The site on this target, a class IC cytochrome c from Alphaproteobacteria, poses a problem of mixed chemistry. Its helices present aliphatic side chains and a methionine, interspersed with glycine backbone and polar or charged groups. A binder has to cover the nonpolar surface without leaving buried polar atoms unpaired.

The starting design is a helical minibinder of 93 residues. Each candidate carries script-chosen substitutions in the parent sequence, meaning the best design up to that point. None of these binders has been made or assayed, and all structures and binding outcomes are computed.

Target sequence: MYNFYKILIFVLLLFSNASYADDSAKGKLVAEGICSICHGINGIASSAGNSALVPNLIAQNKLYLIEKLNSYKNGKIEHHQMSLIAQMLSDDDIKNVAEWYSSIEIDIITEIEPLDY

Starting binder sequence: PRLPNGLTPAEQRRETARRHIEDLLLLQRMQRAHRRHLRRLRRARRAGNRERADEEMLAVRILRRMIEDQMRYVTATGPRDEQREAARALAAN

Predicted structure:
């Protein structure tokens, strides 16, 4: 009896963790198919092919990405490409792609030595 | 004399031409991506993988709309339009 309850709780926890990984995997698919053309698969934007500046998305705050995409989708902000893209994405697509880009970790490389006197 | 944005007319013409080339390169990348996703869609359908086919179809639909919009954009914002806008700003001064 008690052991079955512990096993059941453990199985439920495994499903919860898989759900977060599933969101990021679905987000990567959306990014590969659509977003990466301008923003890169890892959120490092190409310098070529847009008369407007294309922002990097790498490691951006998830809620910021969701809010920005919703602003394009509902017309609060207009852009000739992002408004069209956001209007064709489902709410789940928006959540998932925001998870993908926000989950990318970055690190700082410091190669400049301090000056000694 | 400088335009209201701080550029000379010659600098503005060069910037407009550079941006137009970049916009055409983006259109080319969109067209390549569209062809790639069409191939993936046909492959998924032949394999009977409905979930994969639905994912590829979404990309195909969005890319078609992006290409249509980008074509209109590059037509409307070419160097001629930028030069007309700069000329109007100069005439207003």
């Amino acid at each position: 009896m008690y052991n079955f309850y512990k096993i059941l709780i453990f199985v439920l926890l495994l499903f919860s963790n898989a759900s977060y990984a599933d969101d990021s995997a679905k987000g990567k698919l959306v990014a590969e198919g659509i977003c990466s053309i301008c923003h890169g698969i890892n959120g490092i934007a190409s310098s070529a092919g847009n008369s407007a500046l294309v922002p990097n998305l790498i490691a951006q705050n998830k809620l910021y990405l969701i809010e920005k995409l919703n602003s394009y989708k509902n017309g609060k902000i207009e852009h000739h490409q992002m408004s069209l893209i956001a209007q064709m994405l489902s709410d789940d697509d928006i959540k998932n792609v925001a998870e993908w880009y926000s989950s990318i970790e970055i690190d700082i490389i410091t190669e400049i030595e301090p000056l000694d006197y | 004399p400088r335009l209201p944005n701080g550029l000379t007319p010659a600098e503005q013409r060069r910037e407009t031409a550079r941006r137009h080339i970049e916009d055409l390169l983006l259109l080319q990348r969109m067209q390549r991506a569209h062809r790639r996703h069409l191939r993936r869609l046909r492959r998924a359908r032949r394999a009977g993988n409905r979930e994969r086919a639905d994912e590829e179809m979404l990309a195909v639909r969005i890319l078609r709309r992006m290409i249509e919009d980008q074509m209109r954009y590059v037509t409307a914002t070419g160097p001629r339009d930028e030069q007309r806008e700069a000329a109007r700003a100069l005439a207003a001064n």

## Candidate 1: M30I and A59V

The substitutions are M to I at position 30, in helix 1, and A to V at position 59, in helix 2. Binder M30 grazes target I37 and Q81, while A59 just reaches target G33 and I34. Given both substitutions, the binder is predicted to bind far better.

Binder I30 rests against target I37, and V59 covers target G33 and I34, although binder D23 loses its hydrogen bond to the backbone of target S51. The branched side chains probably fit this nonpolar surface more closely, but this comparison cannot divide the credit. Both are carried forward.

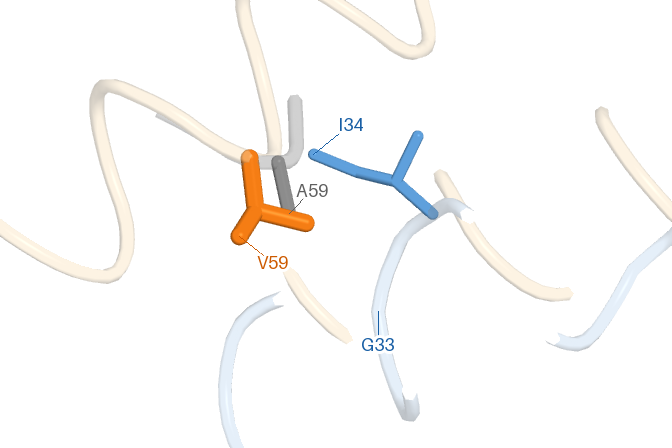
A to V at position 59 beside target G33 and I34, with the old side chain gray, the new one orange and target residues blue. Throughout, dashed lines are the polar contacts of just the one model drawn; the text counts only contacts that most of the models share.

## Candidate 2: L63H and G78Y

Here L changes to H at position 63, in helix 2, and G to Y at loop position 78. Binder L63 lightly contacts target G33 and I37, and G78 has no stable partner on the target. This variant is expected to bind more tightly than the parent sequence.

Binder H63 forms a hydrogen bond to the backbone of target G33, while Y78 stays unengaged. Pairing with backbone left accessible by glycine is a plausible source of the gain, though an indirect effect of Y78 is possible. Both enter the parent sequence.

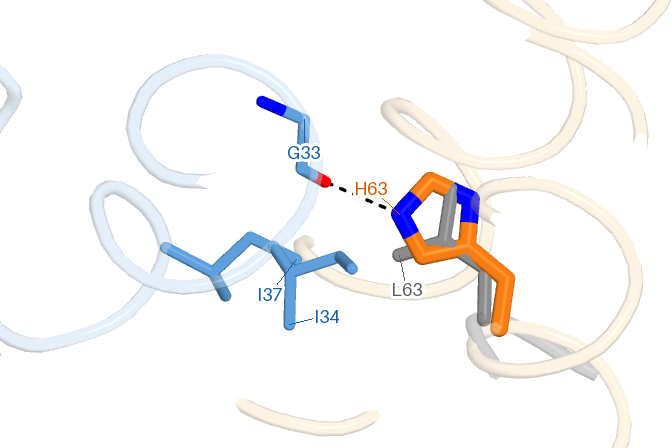
L to H at position 63, with target G33, I34 and I37.

## Candidate 3: E56A

The substitution is E to A at position 56, in helix 2, where the glutamate brushes target L29. Built from the parent sequence, the variant is modelled as neither a stronger nor a weaker binder.

The alanine makes no lasting contact, and binder H37 leaves target G33. Neither interaction appears to contribute much. The parent sequence is retained.

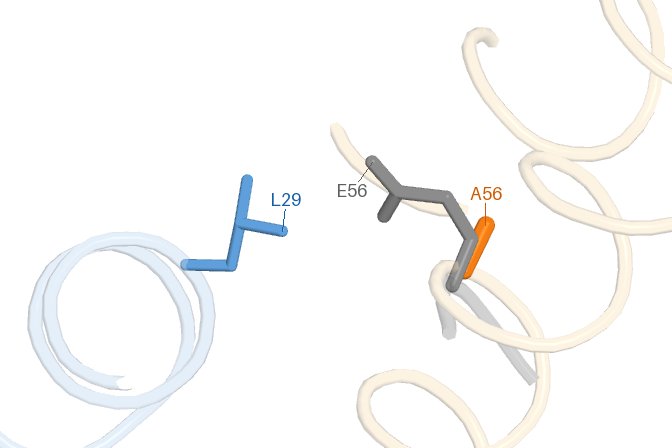
E to A at position 56, with target L29.

## Candidate 4: L58T and R65A

Helix 2 receives L to T at position 58 and R to A at position 65. Binder L58 skims target M88 and D93, and R65 lies against target L84 and M88. For this pair, predicted binding stays where it was.

Binder T58 is disengaged, but A65 still meets target L84 and M88. This suggests that the part of residue 65 nearest the backbone supplies the useful contact. Neither substitution is kept.

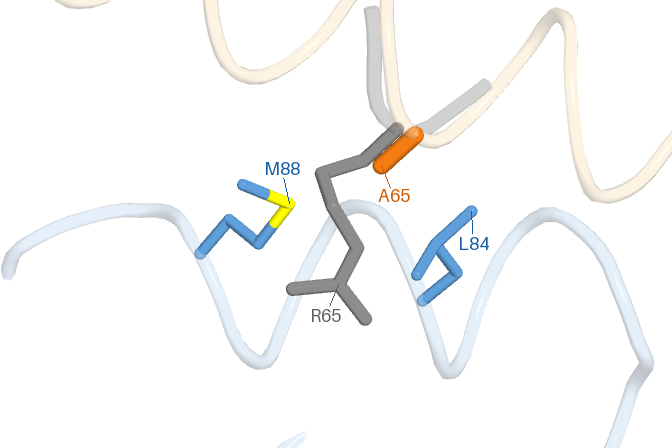
R to A at position 65, with target L84 and M88.

## Candidate 5: E55R and V59A

This candidate combines E to R at position 55 with V to A at position 59, both in helix 2. Binder E55 leans on target L29, and V59 covers target G33 and I34. Following these substitutions, the modelled complex shows impaired binding.

Binder R55 keeps the contact with target L29, but A59 only grazes target G33. Binder H63 loses its hydrogen bond and I30 its contact with target I37, while binder R29, H37 and L58 gain contacts. Removal of the valine methyl groups is a likely cause, although the charge reversal may contribute. The parent sequence stands.

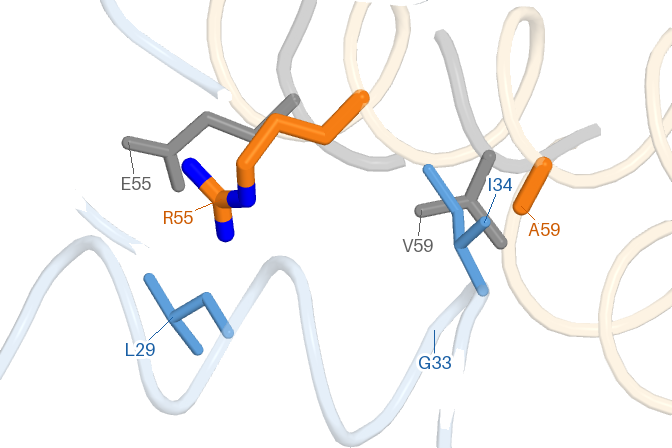
V to A at position 59 and E to R at position 55, with target L29, G33 and I34.

## Candidate 6: H37I, L58F and Y73L

The substitutions are H to I at position 37 in helix 1, with L to F at position 58 and Y to L at position 73 in helix 2. Binder H37 adjoins target G33, L58 skims target M88 and D93, and Y73 rests on target H80. With all three, the binder is predicted to bind far worse.

Binder F58 reaches target I34, but binder I37 is disengaged and L73 scarcely meets target H80. The salt bridge from binder R40 to target E32 also disappears. The rings at positions 37 and 73 may provide contacts that aliphatic groups cannot reproduce, but neither is tested alone. The candidate is discarded.

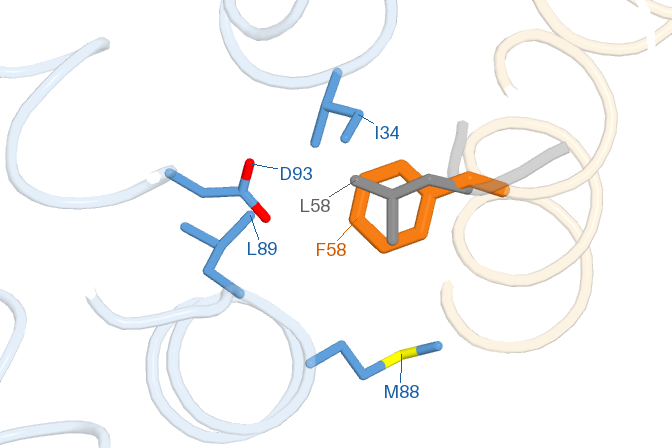
L to F at position 58, with target I34, M88, L89 and D93.

## Candidate 7: R18N, E55F and I62R

Here R changes to N at position 18 in helix 1, while helix 2 takes E to F at position 55 and I to R at position 62. Binder R18 has no persistent contact, E55 adjoins target L29, and I62 sits against target I34 and M88. The variant is expected to bind much less tightly than the parent sequence.

Binder N18 remains unengaged, and F55 meets target L29. Binder R62 keeps both nonpolar neighbors and adds a salt bridge to target D93, yet binder E22, H37 and V59 lose contact with target G49, G33 and I34, respectively. A long, charged side chain in this hydrophobic patch probably costs more than the salt bridge returns. None of the three is kept.

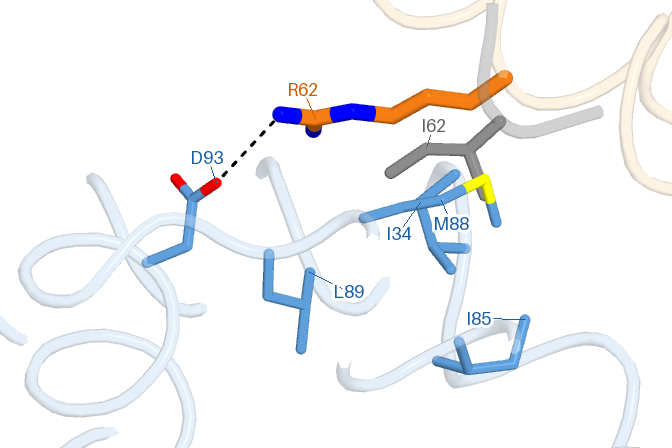
I to R at position 62, with target I34, I85, M88, L89 and D93.

## Candidate 8: I30M

I to M at position 30 restores the starting residue in helix 1, where isoleucine rests against target I37. The resulting binder is computed to be about as strong as the parent sequence.

Binder M30 only brushes target I37 and Q81, while E22 gains a hydrogen bond to the backbone of target G49 and binder L26 settles against target C38. This tolerance suggests that V59 supplies most of the gain in candidate 1. The parent sequence keeps I30.

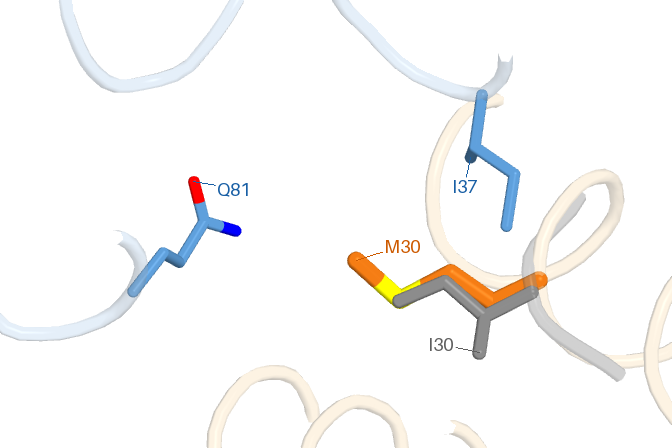
I to M at position 30, with target I37 and Q81.

## Candidate 9: L26A and E56D

The substitutions are L to A at position 26, in helix 1, and E to D at position 56, in helix 2. Binder L26 lightly contacts target I37 and C38, and E56 brushes target L29. For this pair, predicted binding gets worse.

Neither new residue holds a contact. Binder I30 and H37 lose their packing and the R40 salt bridge breaks, although binder M66 gains a backbone hydrogen bond to target Q81. Because position 56 tolerates alanine, loss of the leucine is the likelier cause, perhaps by unseating helix 1. Neither substitution is retained.

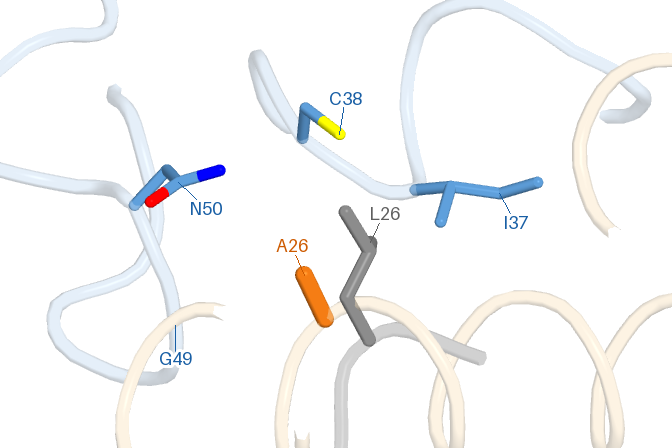
L to A at position 26, with target I37, C38, G49 and N50.

## Candidate 10: I62V

I to V at position 62 removes one carbon from a side chain lying against target I34 and M88. Following this substitution, the complex shows improved predicted binding.

Valine keeps the same partners, so the contacts do not explain the gain. The smaller group may simply fit with less strain. V62 is carried forward.

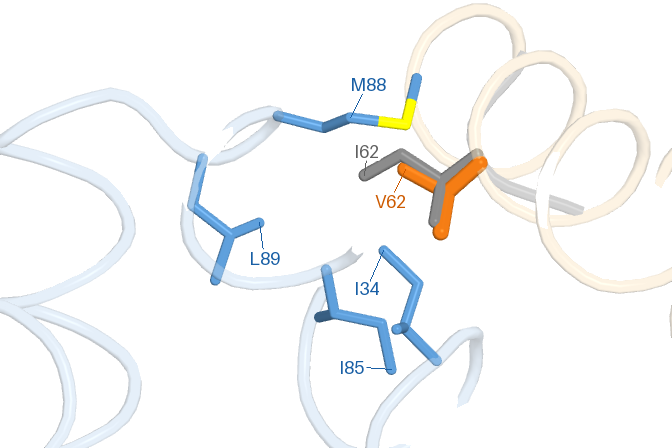
I to V at position 62, with target I34, I85, M88 and L89.

## Candidate 11: L26A and V62W

This candidate pairs L to A at position 26 with V to W at position 62. Binder L26 grazes target I37, C38 and Q81, and V62 contacts target I34 and M88. Given these substitutions, the binder is predicted to bind far worse.

Binder A26 retains only a faint contact with target Q81, W62 lies against target V30 and I34, and the binder shifts on the target. Binder M66 moves onto target I34 and M88, while V59 loses target I34 and R65 loses target L84. The indole is probably too bulky here, though A26 may share the blame. The parent sequence is unchanged.

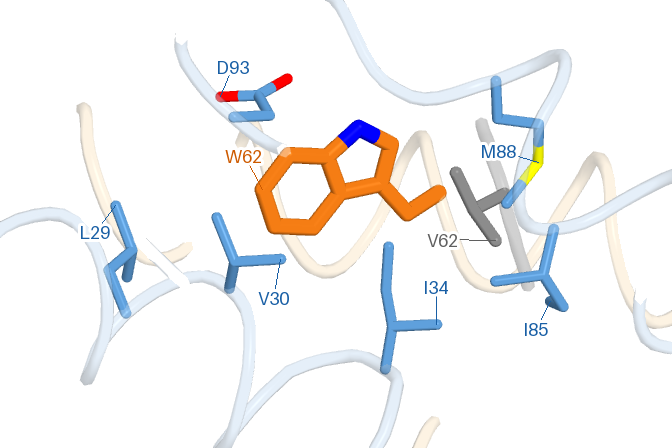
V to W at position 62, with target L29, V30, I34, I85, M88 and D93.

## Candidate 12: R52K and L58I

Helix 2 receives R to K at position 52 and L to I at position 58. Binder R52 has no stable partner on the target, and L58 skims target M88 and D93. The variant is expected to bind less tightly than the parent sequence.

Binder K52 just reaches target L29, and I58 is disengaged. Threonine at position 58 also loses contact in candidate 4 without a net penalty, so the contacts leave this result unexplained. Both substitutions are dropped.

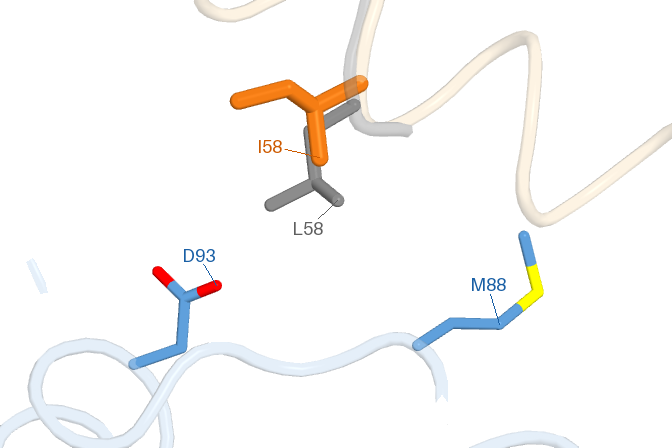
L to I at position 58, with target M88 and D93.

## Candidate 13: L58F

The sole substitution is L to F at position 58, where leucine makes marginal contact with target M88 and D93. Built from the parent sequence, this binder is modelled as neither stronger nor weaker.

The ring lies against target M88 and L89, with no evident benefit from the added contact. Its tolerance here points toward the other substitutions as the source of the loss in candidate 6. It is not adopted from this candidate.

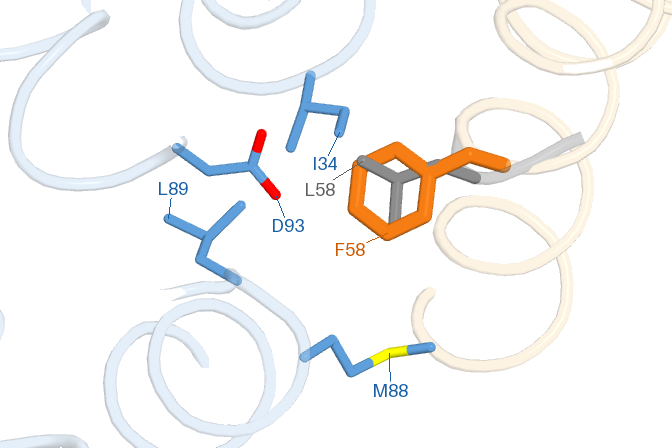
L to F at position 58, with target I34, M88, L89 and D93.

## Candidate 14: E55F, L58F and D69T

The substitutions, all in helix 2, are E to F at position 55, L to F at position 58 and D to T at position 69. In the current parent sequence, E55 brushes target L29, L58 skims target M88 and D93, and D69 adjoins target L84. For this combination, predicted binding gets better.

Binder F55 covers target L29 and V30, F58 takes over target I34 from binder V59, and T69 meets target H80 and Q81. New hydrogen bonds join the backbone of binder M66 to target Q81, and binder Q70 to target H80. Wider nonpolar coverage and better polar pairing may both contribute, and no single substitution can be credited. All three are carried forward.

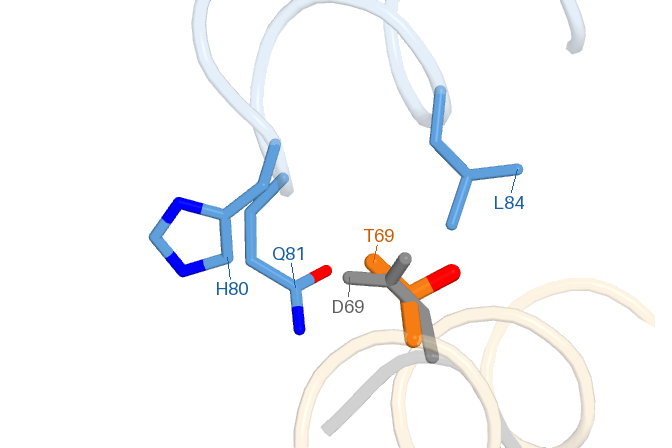
D to T at position 69, with target H80, Q81 and L84.

## Candidate 15: R18Q and E22G

Helix 1 receives R to Q at position 18 and E to G at position 22. Binder R18 grazes target G49, which binder E22 contacts more fully. Following these substitutions, the modelled complex shows essentially unchanged binding.

Binder Q18 is disengaged, and G22 only brushes target A48 and G49, suggesting that these loop contacts contribute little. The parent sequence is retained.

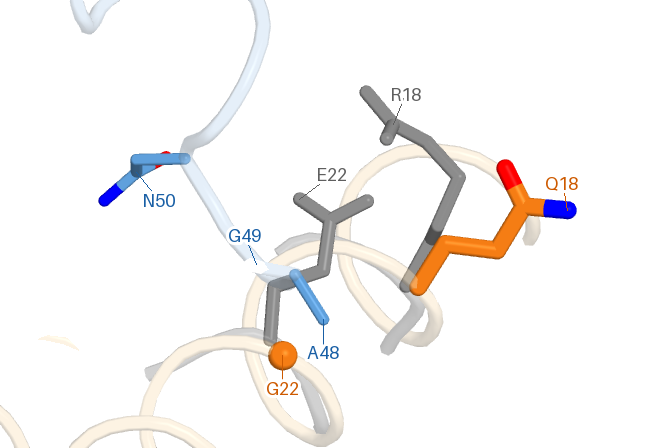
E to G at position 22 and R to Q at position 18, with target A48, G49 and N50.

## Candidate 16: R19A and L90V

The substitutions are R to A at position 19, in helix 1, and L to V at position 90, in helix 3. Binder R19 just reaches target L53, and L90 has no persistent target contact. Given both, the binder is predicted to bind about as before.

Binder A19 meets target G49, and V90 stays unengaged. Binder D23 gains contact with target G49 and a hydrogen bond to the backbone of target N50. Contacts with this loop again appear to matter little, and neither substitution is kept.

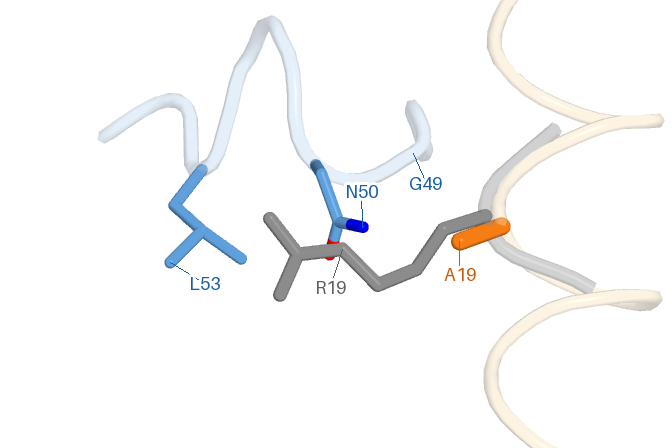
R to A at position 19, with target G49, N50 and L53.

## The final design and the target's preferences

The best design is candidate 14, which carries M30I, E55F, L58F, A59V, I62V, L63H, D69T and G78Y. It is predicted to bind far better than the starting design, and its interface is modelled with confidence.

Final binder sequence: PRLPNGLTPAEQRRETARRHIEDLLLLQRIQRAHRRHLRRLRRARRAGNRERADFEMFVVRVHRRMIETQMRYVTATYPRDEQREAARALAAN

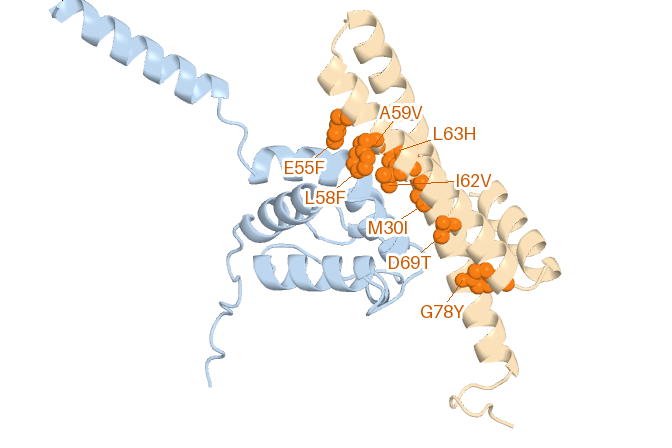
The final complex, with the target pale blue, the binder pale orange and side chains that differ from the start as orange spheres.

The predictions favor an interface carried mainly by binder helix 2, with compact nonpolar residues at its center. Valine suits position 59, over target G33, and position 62, against target I34 and M88. Larger hydrophobic groups fit nearby, with binder F55 over target L29 and V30, F58 against target I34, and M66 against target Q81 and I85.

Around this core, the favored design pairs binder H63 with the backbone of target G33, and sets binder T69, Q70 and Y73 around target H80 and Q81. Helix 1 adds L26 against target C38, R29 and A33 at target I37, and the salt bridge from R40 to target E32. Most of these assignments rest on grouped substitutions or modelled contacts alone, and only the gain from valine at position 62 is isolated. Binder positions 18, 19, 22, 30, 56 and 65 appear more permissive.

The predictions disfavor candidates with arginine or tryptophan at position 62, alanine at position 26 or 59, aliphatic replacements for both H37 and Y73, or K52 together with I58. An extra salt bridge or loop contact does not by itself ensure better predicted binding, which appears to depend more on a close, uncrowded fit over target G33, I34 and M88.